# Designing a minibinder for an OmpR family response regulator

The binder covers a surface of helices and neighboring loops, where aspartates border a largely nonpolar patch. This surface belongs to the target, a DNA-binding response regulator of the OmpR family from Mucilaginibacter.

Target sequence: MKKVLIIEDDADTAQCINYLINDLGFKYERSDSILSTIDIIKSNPDIIILDYYLPNGHGSQLCLELKSNLLTKEIPVILMSTHPNLGDISKDCGADAYLEKPFDLNTLIQMVTKFTIPPLLIIAH

Starting binder: SREAALRFLDEIEDLVHRFQRRFRRGEPVILHLDTIAFAFEKLFELFPEKRSGRREAMLEEYREAAARDPERAFDIALELVEEARR

This is the structural model for those sequences.
Amino acid sequence: MKKVLIIEDDADTAQCINYLINDLGFKYERSDSILSTIDIIKSNPDIIILDYYLPNGHGSQLCLELKSNLLTKEIPVILMSTHPNLGDISKDCGADAYLEKPFDLNTLIQMVTKFTIPPLLIIAH
Amino acid sequence: SREAALRFLDEIEDLVHRFQRRFRRGEPVILHLDTIAFAFEKLFELFPEKRSGRREAMLEEYREAAARDPERAFDIALELVEEARR
């Protein structure tokens, strides 16, 4: 069973994502703050949904660290924020995609399926 | 089971109240309004006995309201919760 790690301090946003993740048949794991790369290696997620503004720093710094580490660089990272330069921030830290807040559920579905479902299955729909 | 369906409806009601409070604080609720509709669809999928033509029509009315009038959408969602408890 594939696992999604959500790093998001807003409980309502996390709950909305939880509903989607459970419907797709994924395991859901949440942190309300930035984790160490060791914790992420132990979590072993198939994808990370990562907020930019977190109580203990910026998510882009964690993303940069993950993409610089041989054990974690292949994990897809989706960066989320209201930040007006989110596209440039995502490019600079190596995020695989970004979601500008506010976003709708359909946008989130498309983003998650892009990185977790083989392309042939997506085309069949 | 009936008890599991009632617990799921309680969860939906809690989401509606929390998301309504966010809206009243001036926060965007696009994802939240979508999630409420998604939760009712899951209710009908997991508990087919809760599905009815009237309840599906109320959910459609919810979707139409969500884009233009979030307060009305929240009211419809609470009415649908009460209707589905019966």
């Amino acid at each position: 069973m594939k696992k999604v790690l959500i790093i998001e301090d807003d409980a309502d946003t996390a709950q909305c994502i939880n509903y989607l993740i459970n419907d797709l048949g994924f395991k859901y794991e949440r942190s309300d703050s930035i984790l160490s790369t060791i914790d992420i290696i132990k979590s072993n997620p198939d994808i990370i949904i990562l907020d930019y503004y977190l109580p203990n720093g910026h998510g882009s710094q964690l993303c940069l660290e993950l993409k610089s580490n041989l054990l974690t660089k292949e994990i897809p990272v989706i960066l989320m924020s209201t930040h007006p330069n989110l596209g440039d921030i995502s490019k600079d830290c190596g995020a695989d995609a970004y979601l500008e807040k506010p976003f709708d559920l359909n946008t989130l579905i498309q983003m998650v399926t892009k990185f977790t479902i083989p392309p042939l299955l997506i085309i069949a729909h | 089971s009936r008890e599991a369906a009632l617990r799921f409806l309680d969860e939906i009601e809690d989401l509606v109240h929390r998301f309504q409070r966010r809206f009243r604080r001036g926060e965007p609720v696009i994802l939240h309004l979508d999630t409420i509709a998604f939760a009712f669809e899951k209710l009908f999928e997991l508990f087919p006995e809760k599905r009815s033509g009237r309840r599906e029509a109320m959910l459609e009315e919810y979707r139409e309201a969500a884009a233009r009038d979030p307060e009305r959408a929240f009211d419809i969602a609470l009415e649908l919760v009460e209707e589905a408890r019966r």

The binder's first helix lies along target Asp12, Gln15, Cys16 and Tyr19, while its second also reaches target Leu20, Asp23 and the stretch from Pro102 to Leu105. All structures and binding effects here are inferred by computation, not observed. Each trial edits the baseline, meaning the best design so far.

## Trial 1: L15M, R18K and R22Q

Q: Binder Leu15 touches target Gln15 and Tyr19. Binder Arg18 and Arg22 form salt bridges with target Asp12, the latter also with Asp10. What do methionine, lysine and glutamine do here?

A: Predicted binding is much weaker, and the binder cannot be placed reliably. Glutamine removes a positive charge facing two aspartates, a plausible cause, though the other edits may contribute.

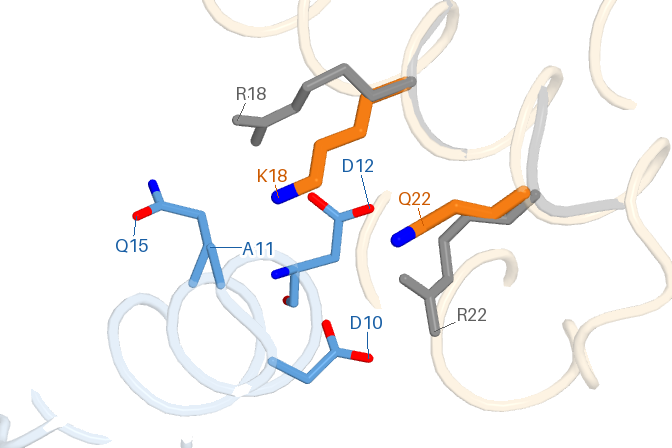
R22Q and R18K overlaid on the baseline pose, with old side chains gray, new ones orange, and target Asp10, Ala11, Asp12 and Gln15 blue. Only one of the repeated predictions is pictured each time, with dashes for its possible hydrogen bonds; the text goes by what most predictions agree on, which may be fewer bonds.

## Trial 2: R18L, P28T and L31F

Q: Binder Arg18 pairs with target Asp12, binder loop residue Pro28 meets target Pro102, and binder Leu31 nestles among target Cys16, Phe103 and Leu105. How do leucine, threonine and phenylalanine compare?

A: They are predicted to diminish binding greatly. No dependable complex emerges, perhaps because a salt bridge disappears while a rigid ring crowds the leucine's site.

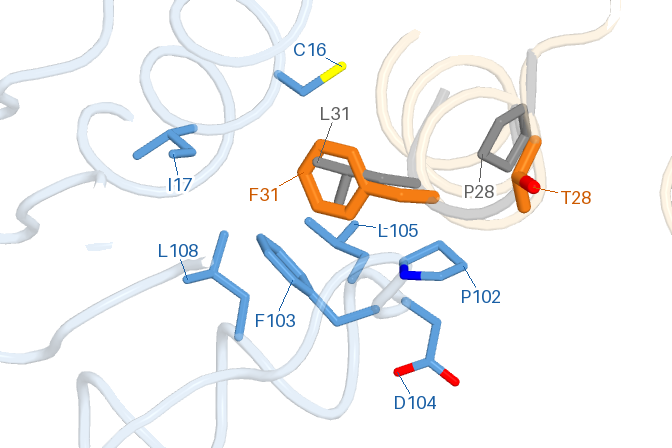
L31F and P28T on the baseline pose, near target Cys16, Pro102, Phe103 and Leu105.

## Trial 3: L31N and A39N

Q: On the binder's second helix, Leu31 contacts target Cys16, Phe103 and Leu105, and Ala39 touches target Tyr19. What if both become asparagine?

A: The pair is computed to be highly unfavorable, leaving the docking uncertain. An amide among nonpolar neighbors probably sheds water without gaining compensating hydrogen bonds.

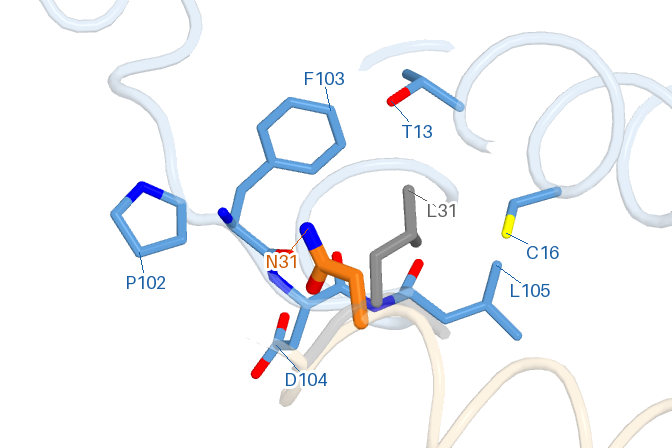
L31N on the baseline pose, beside target Cys16, Phe103 and Leu105.

## Trial 4: R18K and L31W

Q: Lysine replaces binder Arg18, a partner of target Asp12, and tryptophan replaces binder Leu31 against target Cys16, Phe103 and Leu105. What follows?

A: The calculation strongly disfavors this variant and gives no trustworthy placement. Lysine preserves the charge, so tryptophan's bulk is the likelier cause, although neither edit is tested alone.

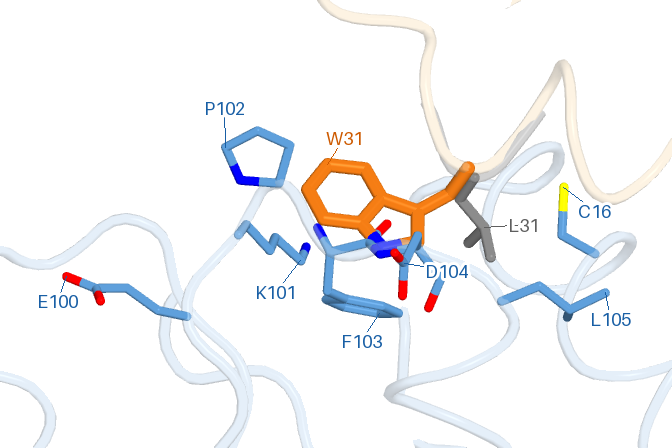
L31W on the baseline pose, with target Cys16 and Glu100 through Leu105.

## Trial 5: R22S, L31E and F38Q

Q: Binder Arg22 bridges target Asp10 and Asp12. Binder Leu31 and Phe38 share target Leu105, with the ring also covering target Tyr19, Leu20 and Asp23. How do serine, glutamate and glutamine fare?

A: They are predicted to impair binding severely, and the binder's position is unresolved. Losing salt bridges while making two hydrophobic side chains polar likely undermines both helices' contacts.

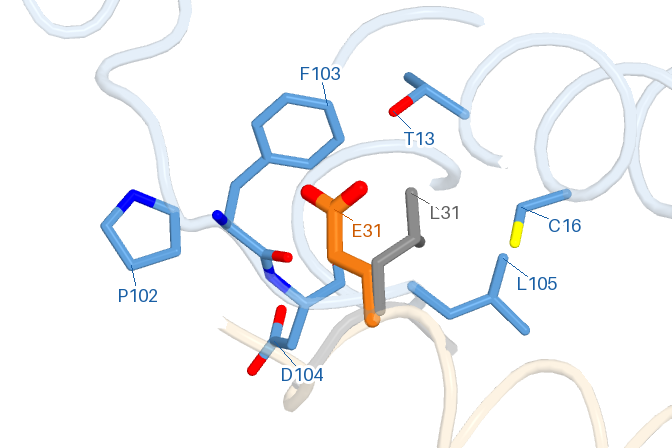
L31E on the baseline pose, facing target Cys16, Phe103, Asp104 and Leu105.

## Trial 6: R22Q, H32V and K42N

Q: Binder Arg22 pairs with target Asp10 and Asp12, binder His32 touches target Cys16, and binder Lys42 pairs with target Asp23. What comes of glutamine, valine and asparagine?

A: Predicted binding is far weaker, with no clear arrangement of the partners. Positive charge vanishes at both ends of the interface, which may explain the loss.

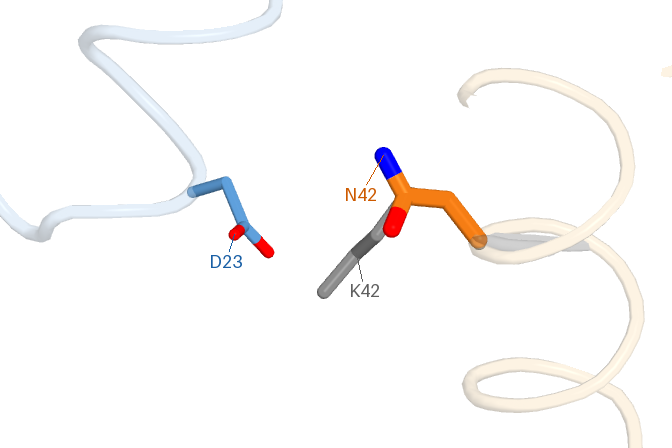
K42N on the baseline pose, opposite target Asp23.

## Trial 7: L15N, R18F and R22L

Q: On the binder's first helix, Leu15 meets target Gln15 and Tyr19, while the two arginines face the target's Asp10 and Asp12 patch. What if the leucine turns polar and the arginines nonpolar?

A: This reversal is computed to be very unfavorable. The new contacts are uncertain, but phenylalanine and leucine cannot form salt bridges, probably leaving the aspartates unpaired.

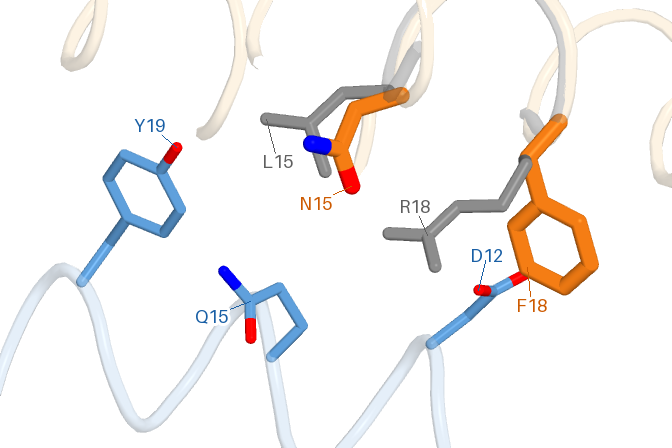
L15N and R18F on the baseline pose, with target Asp12, Gln15 and Tyr19.

## Trial 8: F19A, L31I and F38L

Q: Binder Phe19 rests against target Asp12 and Cys16, while binder Leu31 and Phe38 cover the patch around target Leu105. How do alanine, isoleucine and leucine, all still nonpolar, perform?

A: They are predicted to diminish binding sharply, and no reliable complex results. With two rings removed and a branch shifted, shape and volume seem to matter alongside hydrophobicity.

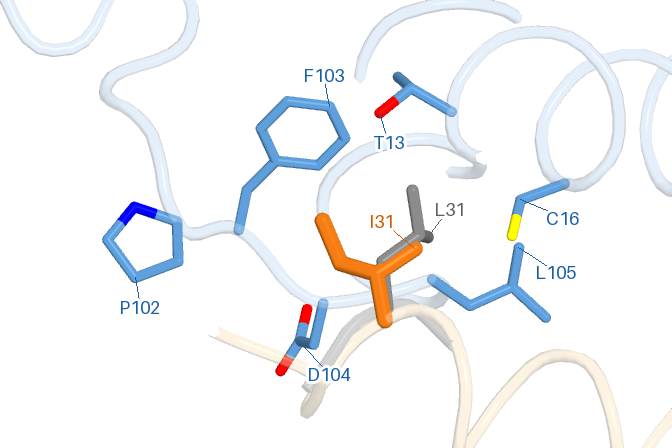
L31I on the baseline pose, among target Cys16, Phe103 and Leu105.

## Trial 9: K42A and L78F

Q: Binder Lys42 forms a salt bridge with target Asp23, whereas Leu78, on the binder's fourth helix, has no consistent target contact. What do alanine and phenylalanine bring?

A: The pair is heavily disfavored by the calculation, and its docking is unclear. Losing the salt bridge could be responsible, though phenylalanine might also disturb the binder's fold.

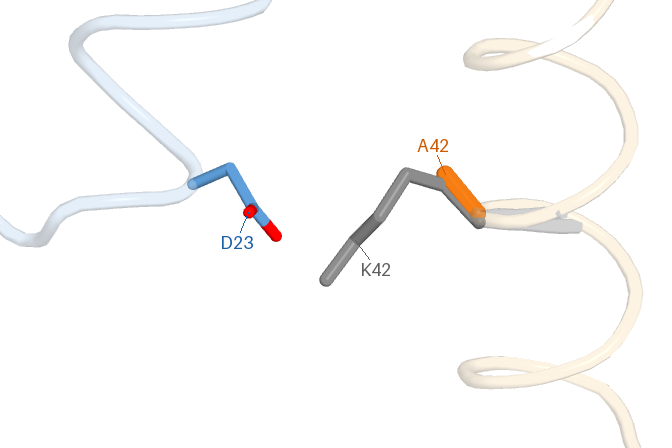
K42A on the baseline pose, across from target Asp23.

## Trial 10: Q20R, H32F and K42R

Q: Binder Gln20 makes no lasting target contact, binder His32 touches target Cys16, and binder Lys42 pairs with target Asp23. What happens with arginine, phenylalanine and arginine, respectively?

A: Predicted binding is much stronger, and all three edits enter the baseline. Binder Phe32 lies against target Asp12 as well as Cys16, binder Arg42 keeps the salt bridge, and binder Arg20 finds no regular target partner. Binder Phe8 and Glu11 lose their packing against target Tyr19. The larger, less polar ring at position 32 may fill the interface better, but the credit cannot be assigned to one edit.

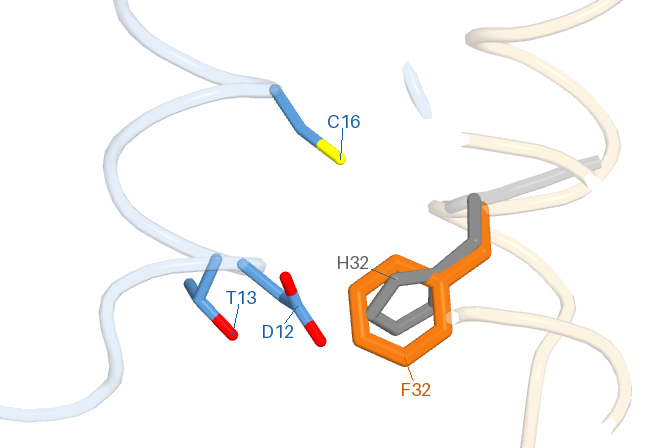
H32F beside target Asp12, Thr13 and Cys16.

## Trial 11: R22Y and R42Y

Q: Binder Arg22 engages target Asp10 and Asp12, and binder Arg42 engages target Asp23. What is the effect of tyrosine at both positions?

A: The exchange is predicted to impair binding greatly, with no credible placement. Tyrosine can donate a hydrogen bond, but that probably cannot replace a positive charge beside these aspartates.

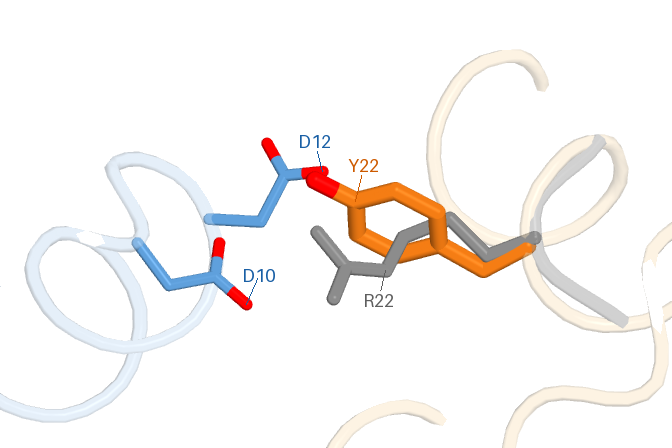
R22Y on the baseline pose, near target Asp10 and Asp12.

## Trial 12: L15R, R22Q and F38L

Q: Binder Leu15 touches target Tyr19, binder Arg22 bridges target Asp10 and Asp12, and binder Phe38 spans target Tyr19, Leu20, Asp23 and Leu105. How do arginine, glutamine and leucine compare?

A: Predicted binding is far weaker, and the geometry is uncertain. An arginine two helical turns away presumably cannot restore the lost salt bridges, and leucine offers less surface than phenylalanine.

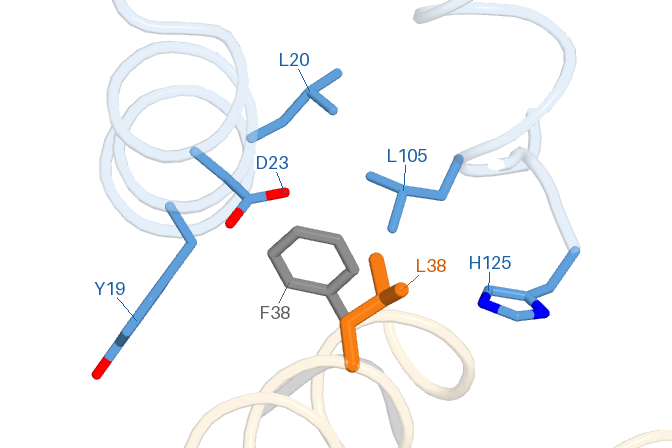
F38L on the baseline pose, with target Tyr19, Leu20, Asp23 and Leu105.

## Trial 13: T35S and E41R

Q: On the binder's second helix, Thr35 touches target Cys16 and Tyr19, while Glu41 has no persistent target contact. What do serine and arginine change?

A: Together they are computed to be strongly unfavorable. Binder Ser35 still meets target Cys16 but loses Tyr19, and binder Arg41 gains no steady partner on the target. Threonine's methyl group may fill a useful space, although the charge reversal could also matter.

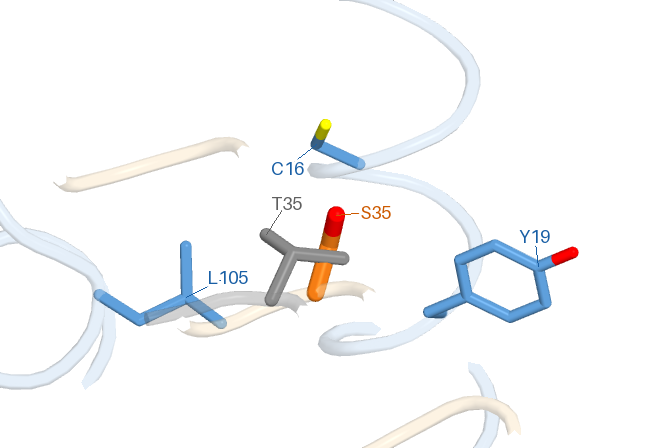
T35S with target Cys16, Tyr19 and Leu105.

## Trial 14: T35N and F38M

Q: Binder Thr35 and Phe38 both contact target Tyr19 and between them reach target Cys16, Leu20, Asp23 and Leu105. What if they become asparagine and methionine?

A: The calculation disfavors this pair by a wide margin and leaves the contacts undetermined. A polar amide and a flexible chain may match the central patch less closely than a methyl group and a flat ring.

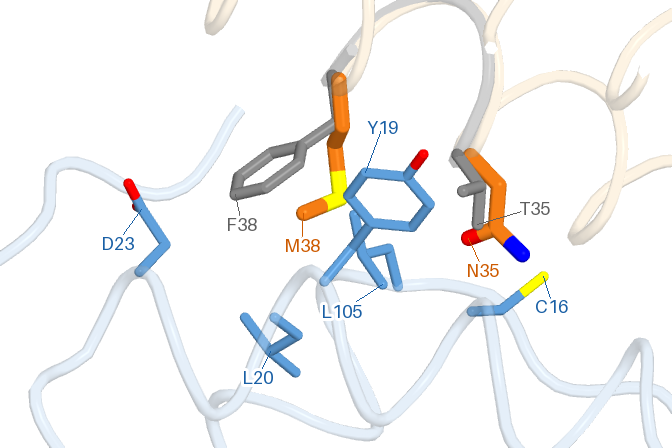
F38M and T35N on the baseline pose, against target Cys16, Tyr19, Leu20, Asp23 and Leu105.

## Trial 15: I36L and A39R

Q: In the current baseline, neither Ile36 nor Ala39 on the binder's second helix consistently touches the target. What results from leucine and arginine there?

A: These edits are predicted to boost binding, and both join the baseline. Binder Arg39 reaches target Tyr19, while binder Leu36 makes no regular target contact. Arginine's long chain and flat, charged tip suit an aromatic neighbor, which may explain the gain, though leucine could help indirectly.

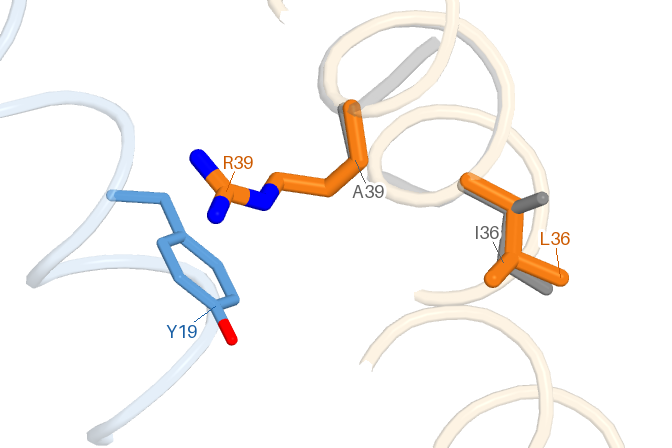
A39R and I36L with target Tyr19.

## Trial 16: F19T and R39W

Q: Binder Phe19 covers target Asp12 and Cys16, and binder Arg39 leans on target Tyr19. How do threonine and tryptophan fare?

A: They are predicted to diminish binding steeply, with no dependable docking. Threonine may leave a gap where the ring sits, and tryptophan may be too bulky beside the tyrosine.

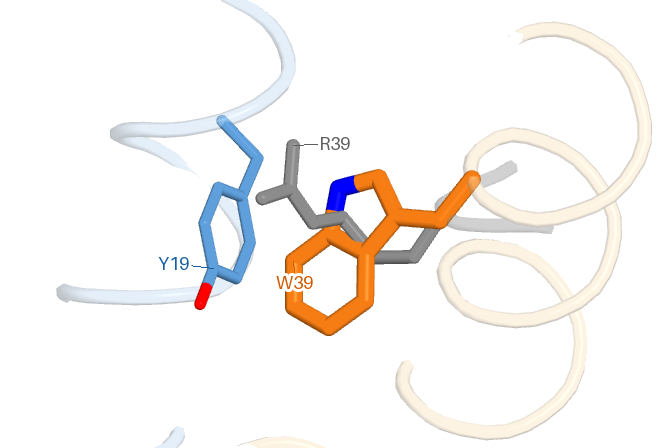
R39W on the baseline pose, next to target Tyr19.

## Trial 17: F19E and R22I

Q: Binder Phe19 contacts target Asp12 and Cys16, and binder Arg22 pairs with target Asp10 and Asp12. What do glutamate and isoleucine do?

A: Predicted binding is much weaker, and the complex is poorly defined. Adding a negative charge while removing a positive one probably sets up repulsion with the aspartates.

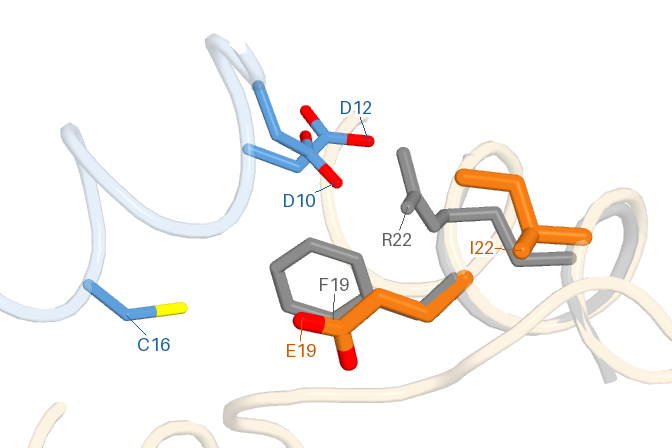
R22I and F19E on the baseline pose, facing target Asp10, Asp12 and Cys16.

## The resulting design: Q20R, H32F, I36L, A39R and K42R

The best design comes from trial 15 and includes the edits of trial 10. Its predicted binding is much stronger than the starting binder's.

Final sequence: SREAALRFLDEIEDLVHRFRRRFRRGEPVILFLDTLAFRFERLFELFPEKRSGRREAMLEEYREAAARDPERAFDIALELVEEARR

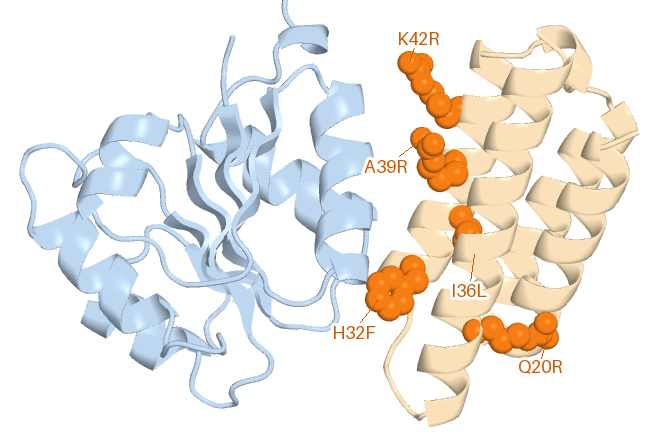
The final complex, with the target pale blue, the binder pale orange, and side chains that differ from the start as orange spheres.

## What this target wants from a binder

The predictions favor a closely fitted, largely nonpolar center. Binder Phe19 and Phe32 supply rings against target Asp12 and Cys16, and binder Leu31 fits among target Cys16, Phe103 and Leu105. The binder's small, branched Thr35 and aromatic Phe38 meet target Tyr19, which also accommodates binder Leu15 and the long Arg39.

At the edges, the predictions favor positive charge: binder Arg18 and Arg22 at the target's Asp10 and Asp12 patch, and binder Arg42 at target Asp23.

They disfavor variants that neutralize those charges, put acids in the center, trim binder Phe19, Thr35 or Phe38, or alter the shape or polarity of binder Leu31. Because every trial combines edits, these preferences are inferred from groups of changes and remain tentative for any single position.